# A nanobody against a RinA family phage regulator

The site on this target, a RinA family phage transcriptional regulator from Eubacteriales, poses a problem of mixed chemistry. Its helices display acidic side chains, lysines and hydrophobic groups close together. A binder has to cover the greasy parts while giving each charge it buries a partner.

The target sequence, which may be one domain of the protein: MQAEEIMEKKIASAMEVCKKYNRIKADGKKAEAVWKYNLDMAADAKYPKETEMYEEYADKALAGFKASIKWLKIVDRAMRMVLPYEAEQVLIQHFVEGKPLKSIRGGRNQYMSRTTATKYKKIGIQKLADNISSVEADLKKLEETLENSL

The starting nanobody: QVQLVESGGGLVQPGGSLRLSCAASGFKVSTRLMGWFRQDPGKEREFVAALSPVFDDTAYADSVKGRFTISRDNAKNTLYLQMNNPKPEDTAVYYCARSNRWLLDEITSSPDYWGQGTQVTVSS

Structure prediction before any mutation:
Amino acid sequence: MQAEEIMEKKIASAMEVCKKYNRIKADGKKAEAVWKYNLDMAADAKYPKETEMYEEYADKALAGFKASIKWLKIVDRAMRMVLPYEAEQVLIQHFVEGKPLKSIRGGRNQYMSRTTATKYKKIGIQKLADNISSVEADLKKLEETLENSL
Amino acid sequence: QVQLVESGGGLVQPGGSLRLSCAASGFKVSTRLMGWFRQDPGKEREFVAALSPVFDDTAYADSVKGRFTISRDNAKNTLYLQMNNPKPEDTAVYYCARSNRWLLDEITSSPDYWGQGTQVTVSS
């Protein structure tokens, strides 16, 4: 497999990480709610079998919640390492904060043109791919844990 | 069957160190709010330390803050209390406890399982 093909796959993977960021965050909040609900039910349960059932569900949900937290921390760190500053800001404002490319602010809080924001989005994803390349397998495992907890 | 078994107690000199262990079975220590308590004869159990199942957040009684450290080893399913620079007033039976709550300050009113205790004696 040639170096260009490997890099293209890493860039595509980084794009998918960016696109799923807010879904992971929302699923993590769901897992947290399920965890707390099942702990409440376990504490109030009348019969040992019910307690065991609720504790099992709570344990599974907690694993998913923790996985979402770790996934978000890894990606947040990787995004914050992106240079230049404008590329970092496009990733954060577009993929994390949900702003359209025409609404992105760069240095001195000034709007970028859509063309400039598109350029920095591409640069940002390329740099993010470098920053997450060694942890792609870890991110996938965390995603699976979260998905299985719901 | 949930069980908590403390060990590692004994005689220690002031200024020394001692590590208590709480081996858990029937659940994973990483999934529950866990705590250490202690009790002098004729007195109520008093809170010592708590460890959250999320982010390893900790809380300590003021009398032990900076000297004691709560931790866990998930592979061994064991909770620890590292006692550095113990004082004679730290002499007590130390108990491990588990709770189905999730906030650190809920540990004092919510334990559902206790260990048997281990004696710590700090020589005067």

All structures and outcomes here are computer predictions, not measurements. Residues are numbered sequentially along each chain, not by an antibody scheme. Every change is made in the nanobody, and each trial is compared with the parent, the best design so far.

## Charged contacts across the binding loops

Q: Trial 1 puts valine in place of Arg32, arginine in place of Pro53, isoleucine in place of Arg98 and lysine in place of Arg101. How does it fare?

A: It ranks far worse, with no reliable binding pose. In the parent, the three arginines form salt bridges to the target: Arg32 in CDR1 to Glu55 and Asp59, and in CDR3, Arg98 to Glu55 and Arg101 to Asp40. Pro53 in CDR2 rests on the target's Trp35. Valine and isoleucine cannot pair with acids, a likely cost, though no single change can be blamed.

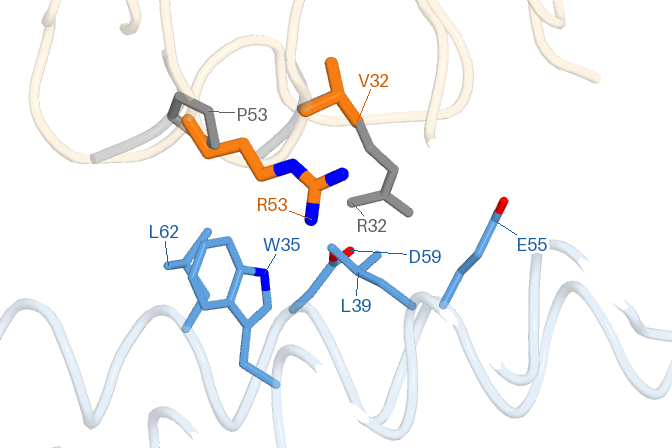
Arginine in place of Pro53 and valine in place of Arg32, overlaid on the parent's pose near the target's Trp35, Glu55 and Asp59, with old side chains gray, new ones orange and target residues blue. The close-ups each come from a single predicted structure, whose polar contacts are dashed; the text follows the consensus of the predictions, so the two can differ.

Q: What follows in trial 2 from tyrosine in place of Lys28 and glutamate in place of Phe55?

A: Predicted affinity increases, and this design becomes the parent. Phe55 in CDR2 lies against the target's Ile69. Glutamate keeps that packing and adds a salt bridge to the target's Lys73, although the binder's Thr31 loses touch with the target's Leu62. Position 28 in CDR1 has no steady contact before or after, so the new charge pair is the likelier explanation.

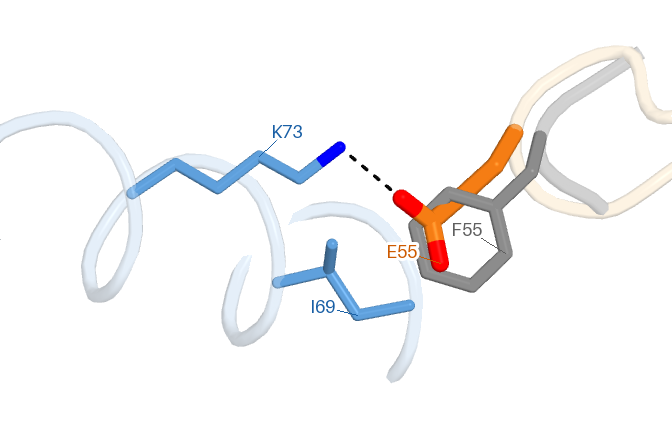
Glutamate in place of Phe55, beside the target's Ile69 and Lys73.

Q: Trial 3 combines tryptophan in place of Ser30, lysine in place of Glu55, serine in place of Arg98 and aspartate in place of Arg101. What happens?

A: The design ranks far worse and finds no convincing pose. Lys55 would face the target's Lys73, and Asp101 the target's Asp40, turning attractions into probable repulsions. Serine also gives up the Arg98 salt bridge, while tryptophan adds bulk where the Ser30 backbone hydrogen-bonds to the target's Lys66.

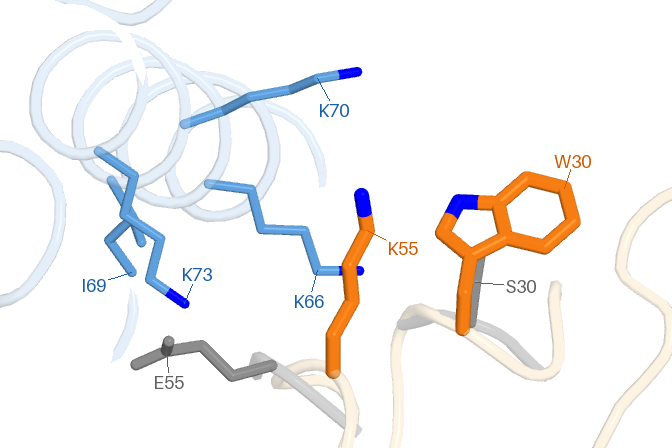
Lysine in place of Glu55 and tryptophan in place of Ser30, overlaid on the parent's pose near the target's Lys66, Ile69 and Lys73.

## CDR3 and its neighbours at the acidic patch

Q: How does trial 4 do with tyrosine in place of Thr31 and histidine in place of Arg101?

A: Predicted affinity decreases sharply, and no pose is dependable. Thr31 in CDR1 sits against the target's Asp59, where a large ring may not fit. Histidine, shorter than arginine and mostly uncharged, is a poor substitute for pairing with the target's Asp40.

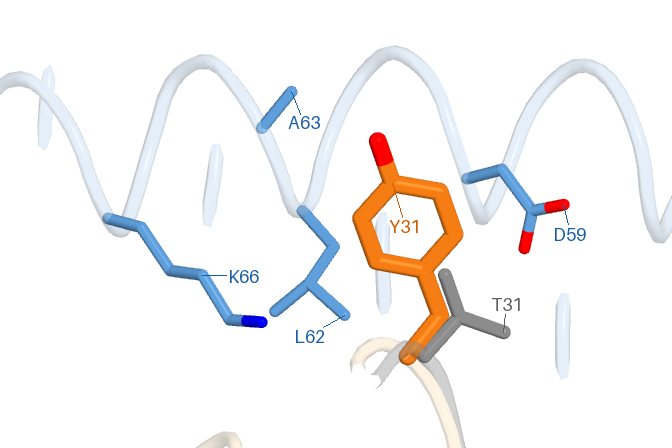
Tyrosine in place of Thr31, overlaid on the parent's pose near the target's Asp59 and Leu62.

Q: Trial 5 has aspartate in place of Glu55 and arginine in place of Asn100. Where does it rank?

A: It ranks far worse. Aspartate keeps the charge but is one carbon shorter, and it holds neither Ile69 nor Lys73 of the target, suggesting that reach matters. In CDR3, Asn100 packs against the target's Leu39 and hydrogen-bonds to the target's Glu55. Arginine trades both for contact with the target's Ala43.

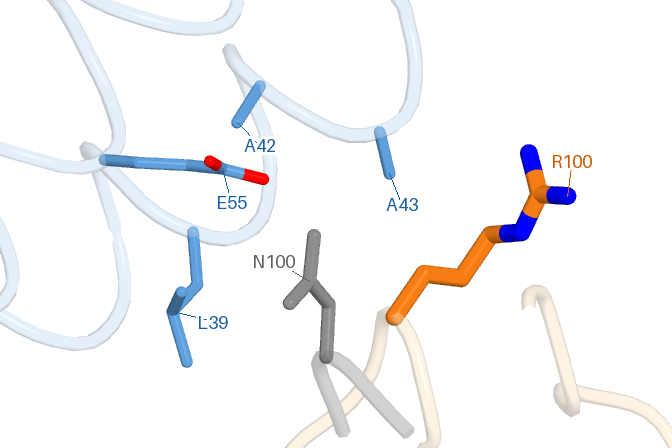
Arginine in place of Asn100, with the target's Leu39, Ala43 and Glu55.

Q: What comes of glutamine in place of Arg98 and glycine in place of Asn100 in trial 6?

A: A large decrease in predicted affinity, with no trustworthy pose. Both original side chains engage the target's Glu55. Glutamine lacks the charge for a salt bridge and glycine has no side chain, so that acid may be left short of partners.

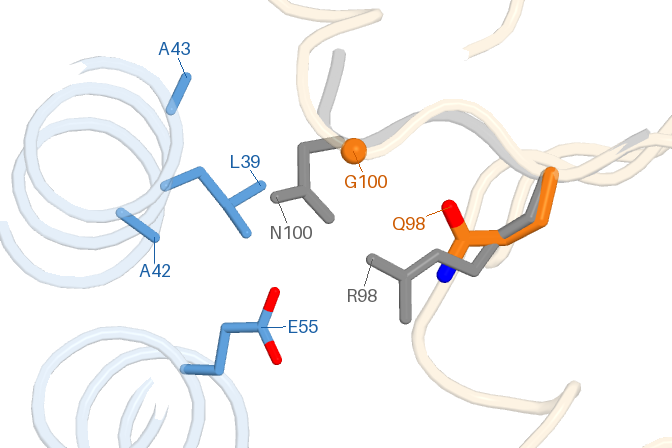
Glycine in place of Asn100 and glutamine in place of Arg98, overlaid on the parent's pose near the target's Leu39 and Glu55.

## CDR1 and the contacts around it

Q: In trial 7, what is the effect of proline in place of Ser30 and phenylalanine in place of Arg32?

A: This pair ranks far worse, and its placement is uncertain. Phenylalanine cannot reproduce the salt bridges from Arg32 to the target's Glu55 and Asp59. Proline may also constrain the loop where it meets the target's Lys66.

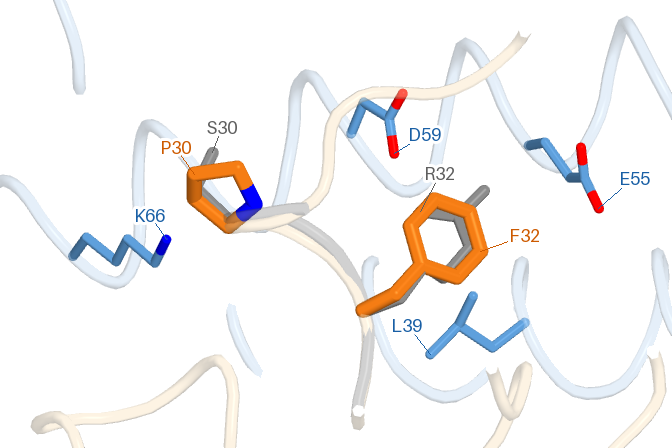
Phenylalanine in place of Arg32 and proline in place of Ser30, overlaid on the parent's pose near the target's Glu55, Asp59 and Lys66.

Q: Trial 8 uses isoleucine in place of Thr31 and isoleucine in place of Val54. What is the result?

A: Predicted affinity decreases greatly, and no clear pose emerges. Val54 in CDR2 nestles against the target's Trp35 and Phe65, where an extra carbon may crowd the fit. At position 31, isoleucine would set a purely hydrophobic group beside the target's Asp59. Either could be responsible.

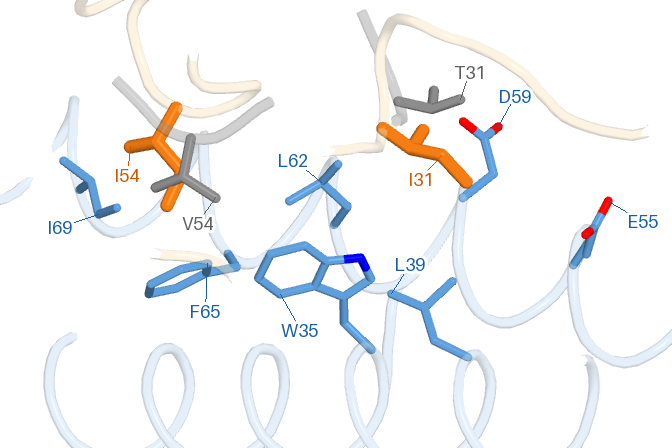
Isoleucine in place of both Thr31 and Val54, with the target's Trp35, Asp59 and Phe65.

Q: What about trial 9, with glutamine in place of Arg101 and glutamate in place of Ser110?

A: It ranks far worse, without a credible pose. Ser110 in CDR3 has no steady target contact, so suspicion falls on losing the salt bridge from Arg101 to the target's Asp40. Extra negative charge on a loop facing acids could also contribute.

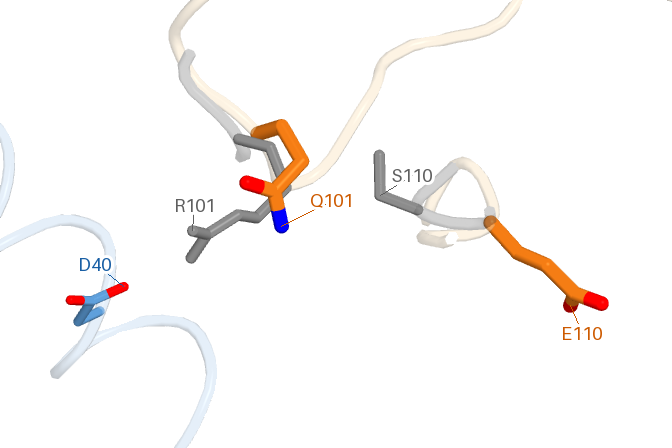
Glutamine in place of Arg101 and glutamate in place of Ser110, overlaid on the parent's pose with the target's Asp40.

Q: Trial 10 brings asparagine in place of Thr31 and threonine in place of Asn100. How does it compare?

A: It ranks worse, and the pose shifts. Asn31 now hydrogen-bonds to the target's Trp35, Glu55 and Asp59 and packs against its Leu39 and Ala58, while the binder's Tyr28 also comes into contact. But Thr100 holds nothing steadily, and the target's Lys66, Asp59 and Glu55 lose their bonds to Ser30, Arg32 and Arg98, respectively. The new contacts apparently do not repay those losses.

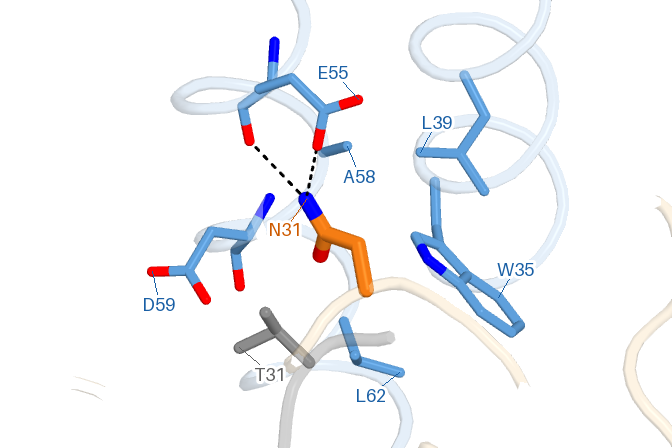
Asparagine in place of Thr31, among the target's Trp35, Leu39, Glu55 and Asp59.

Q: What do alanine in place of Ser30 and serine in place of Arg98 do in trial 11?

A: Predicted affinity decreases steeply, leaving no well-defined pose. Ser30 bonds to the target's Lys66 through its backbone, which alanine could also do. The lost salt bridge from Arg98 to the target's Glu55 is therefore the more plausible cause.

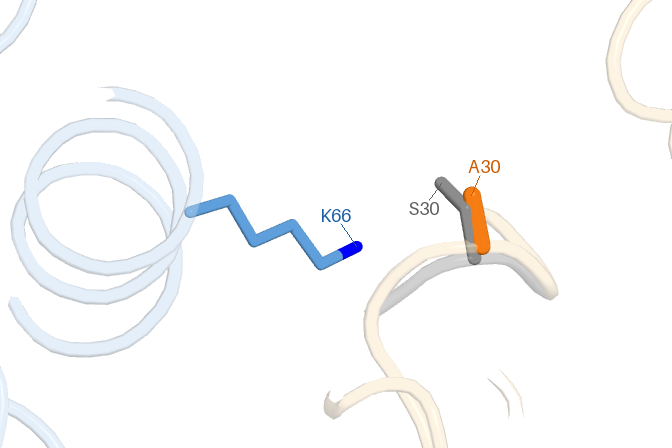
Alanine in place of Ser30, overlaid on the parent's pose beside the target's Lys66.

Q: Trial 12 pairs proline in place of Ser30 with threonine in place of Val54. What is the outcome?

A: The variant ranks far worse. Pro30 keeps the backbone bond to the target's Lys66, but Thr54 only grazes the target's Trp35 and Phe65. Threonine resembles valine in shape, so its hydroxyl probably suits this aromatic patch poorly. The binder's Glu55 and Trp102 also lose packing, against the target's Ile69 and Asp40 respectively, though Asn100 and Arg101 gain some.

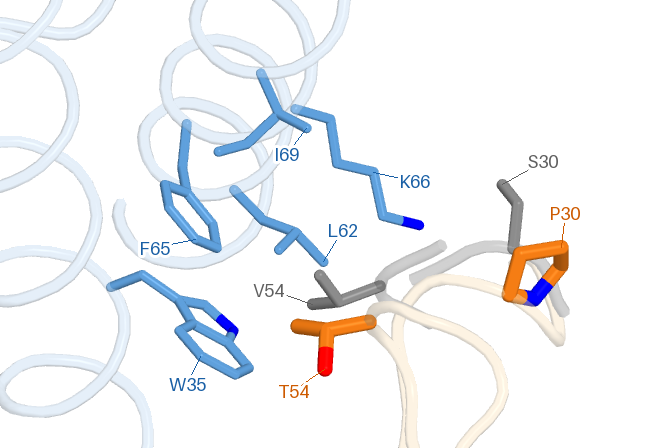
Threonine in place of Val54 and proline in place of Ser30, with the target's Trp35, Phe65 and Lys66.

## CDR1 and CDR3 together

Q: Where do glycine in place of Thr31 and lysine in place of Arg101 leave trial 13?

A: It ranks far worse, with no pose to rely on. Glycine removes the side chain that meets the target's Asp59 and may loosen CDR1. Lysine keeps the positive charge but lacks arginine's broad hydrogen-bonding head, which may matter at the target's Asp40.

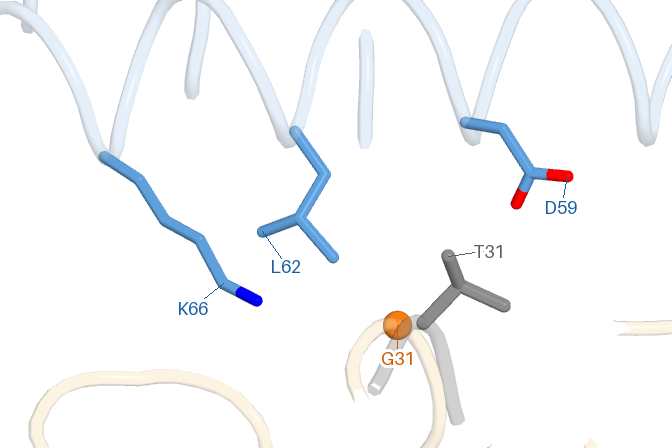
Glycine in place of Thr31, near the target's Asp59, Leu62 and Lys66.

Q: Trial 14 takes asparagine in place of Thr31 and leucine in place of Glu106. How does it turn out?

A: Predicted affinity increases, and both changes carry forward. Asn31 keeps contact with the target's Asp59 and adds its Leu62, while Asn100 and Arg101 gain packing on the target's Ala43. Arg32 loses its bridge to the target's Glu55, and Trp102 sheds some packing. Position 106 in CDR3 has no steady contact either way, though removing an acid might ease the approach to an acidic surface. Asn31 also appears in trial 10, so its effect seems to depend on the accompanying change.

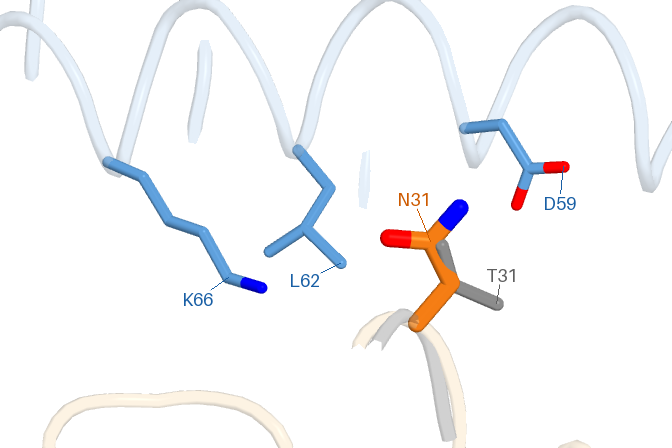
Asparagine in place of Thr31, beside the target's Asp59 and Leu62.

Q: What happens in trial 15, with leucine in place of Arg32 and tyrosine in place of Arg101?

A: Predicted affinity decreases heavily, and the pose is unresolved. In this parent, Arg32 packs against the target's Leu39 and pairs with its Asp59, while Arg101 bridges to the target's Asp40 and Asp44. Leucine and tyrosine could offer packing, but neither supplies the charge.

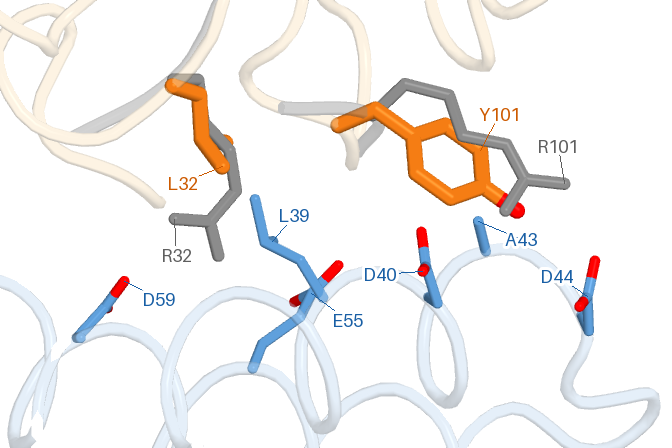
Tyrosine in place of Arg101 and leucine in place of Arg32, overlaid on the parent's pose near the target's Asp40, Asp44 and Asp59.

Q: Trial 16 alters CDR3 with serine in place of Asn100, arginine in place of Leu103, threonine in place of Ile107 and valine in place of Pro111. How does it rank?

A: It ranks better and becomes the parent. Ser100 only brushes the target's Leu39 and Ala43, giving up asparagine's hydrogen bond to the target's Glu55, and the other three positions make no steady contact before or after. Arg32 switches from the target's Asp59 to its Glu55, Trp102 regains the target's Leu39, and Asn31 leaves the target's Leu62. These contacts do not clearly explain the gain.

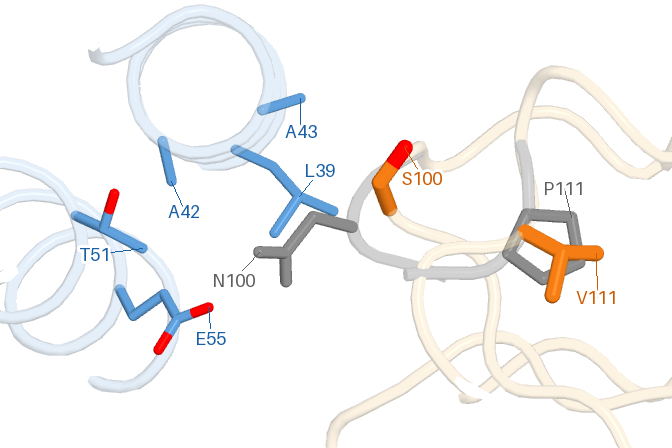
Serine in place of Asn100 and valine in place of Pro111, with the target's Leu39, Ala43 and Glu55.

## The whole interface

The best design overall carries the changes from trials 2, 14 and 16. It ranks far better than the start, and its interface is predicted with confidence.

Its sequence: QVQLVESGGGLVQPGGSLRLSCAASGFYVSNRLMGWFRQDPGKEREFVAALSPVEDDTAYADSVKGRFTISRDNAKNTLYLQMNNPKPEDTAVYYCARSSRWRLDLTTSSVDYWGQGTQVTVSS

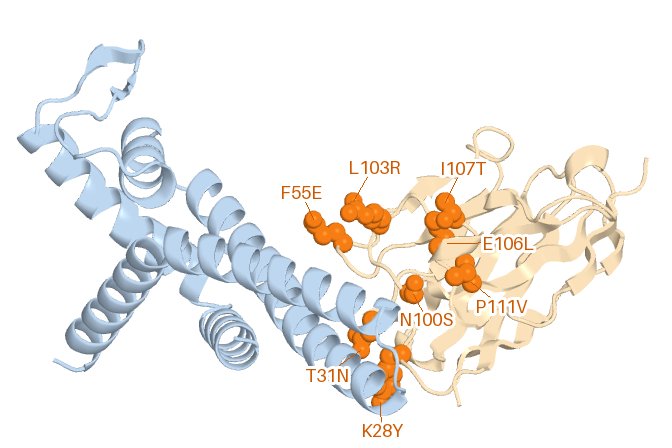
The final complex, with the target pale blue, the binder pale orange and side chains that differ from the start as orange spheres.

Q: What does this target want from a binder?

A: The predictions favor arginines facing the target's acids: Arg32 and Arg98 at its Glu55, and Arg101 at its Asp40 and Asp44. Every variant replacing one ranks far worse, though always alongside other changes. At binder position 55 they favor glutamate, long enough to lie on the target's Ile69 and reach its Lys73.

The hydrophobic contacts come from Pro53 and Val54 around the target's Trp35, Leu62 and Phe65, and from Trp102, never varied, on its Trp35, Lys36 and Leu39. The Ser30 and Pro53 backbones bond to the target's Lys66. Modest polar side chains suit positions 31 and 100, here asparagine and serine, though their effect depends on context.

The predictions argue against removing or reversing the paired charges, shortening the binder's Glu55, making Val54 larger or polar, and putting bulky side chains or glycine at positions 31 and 100.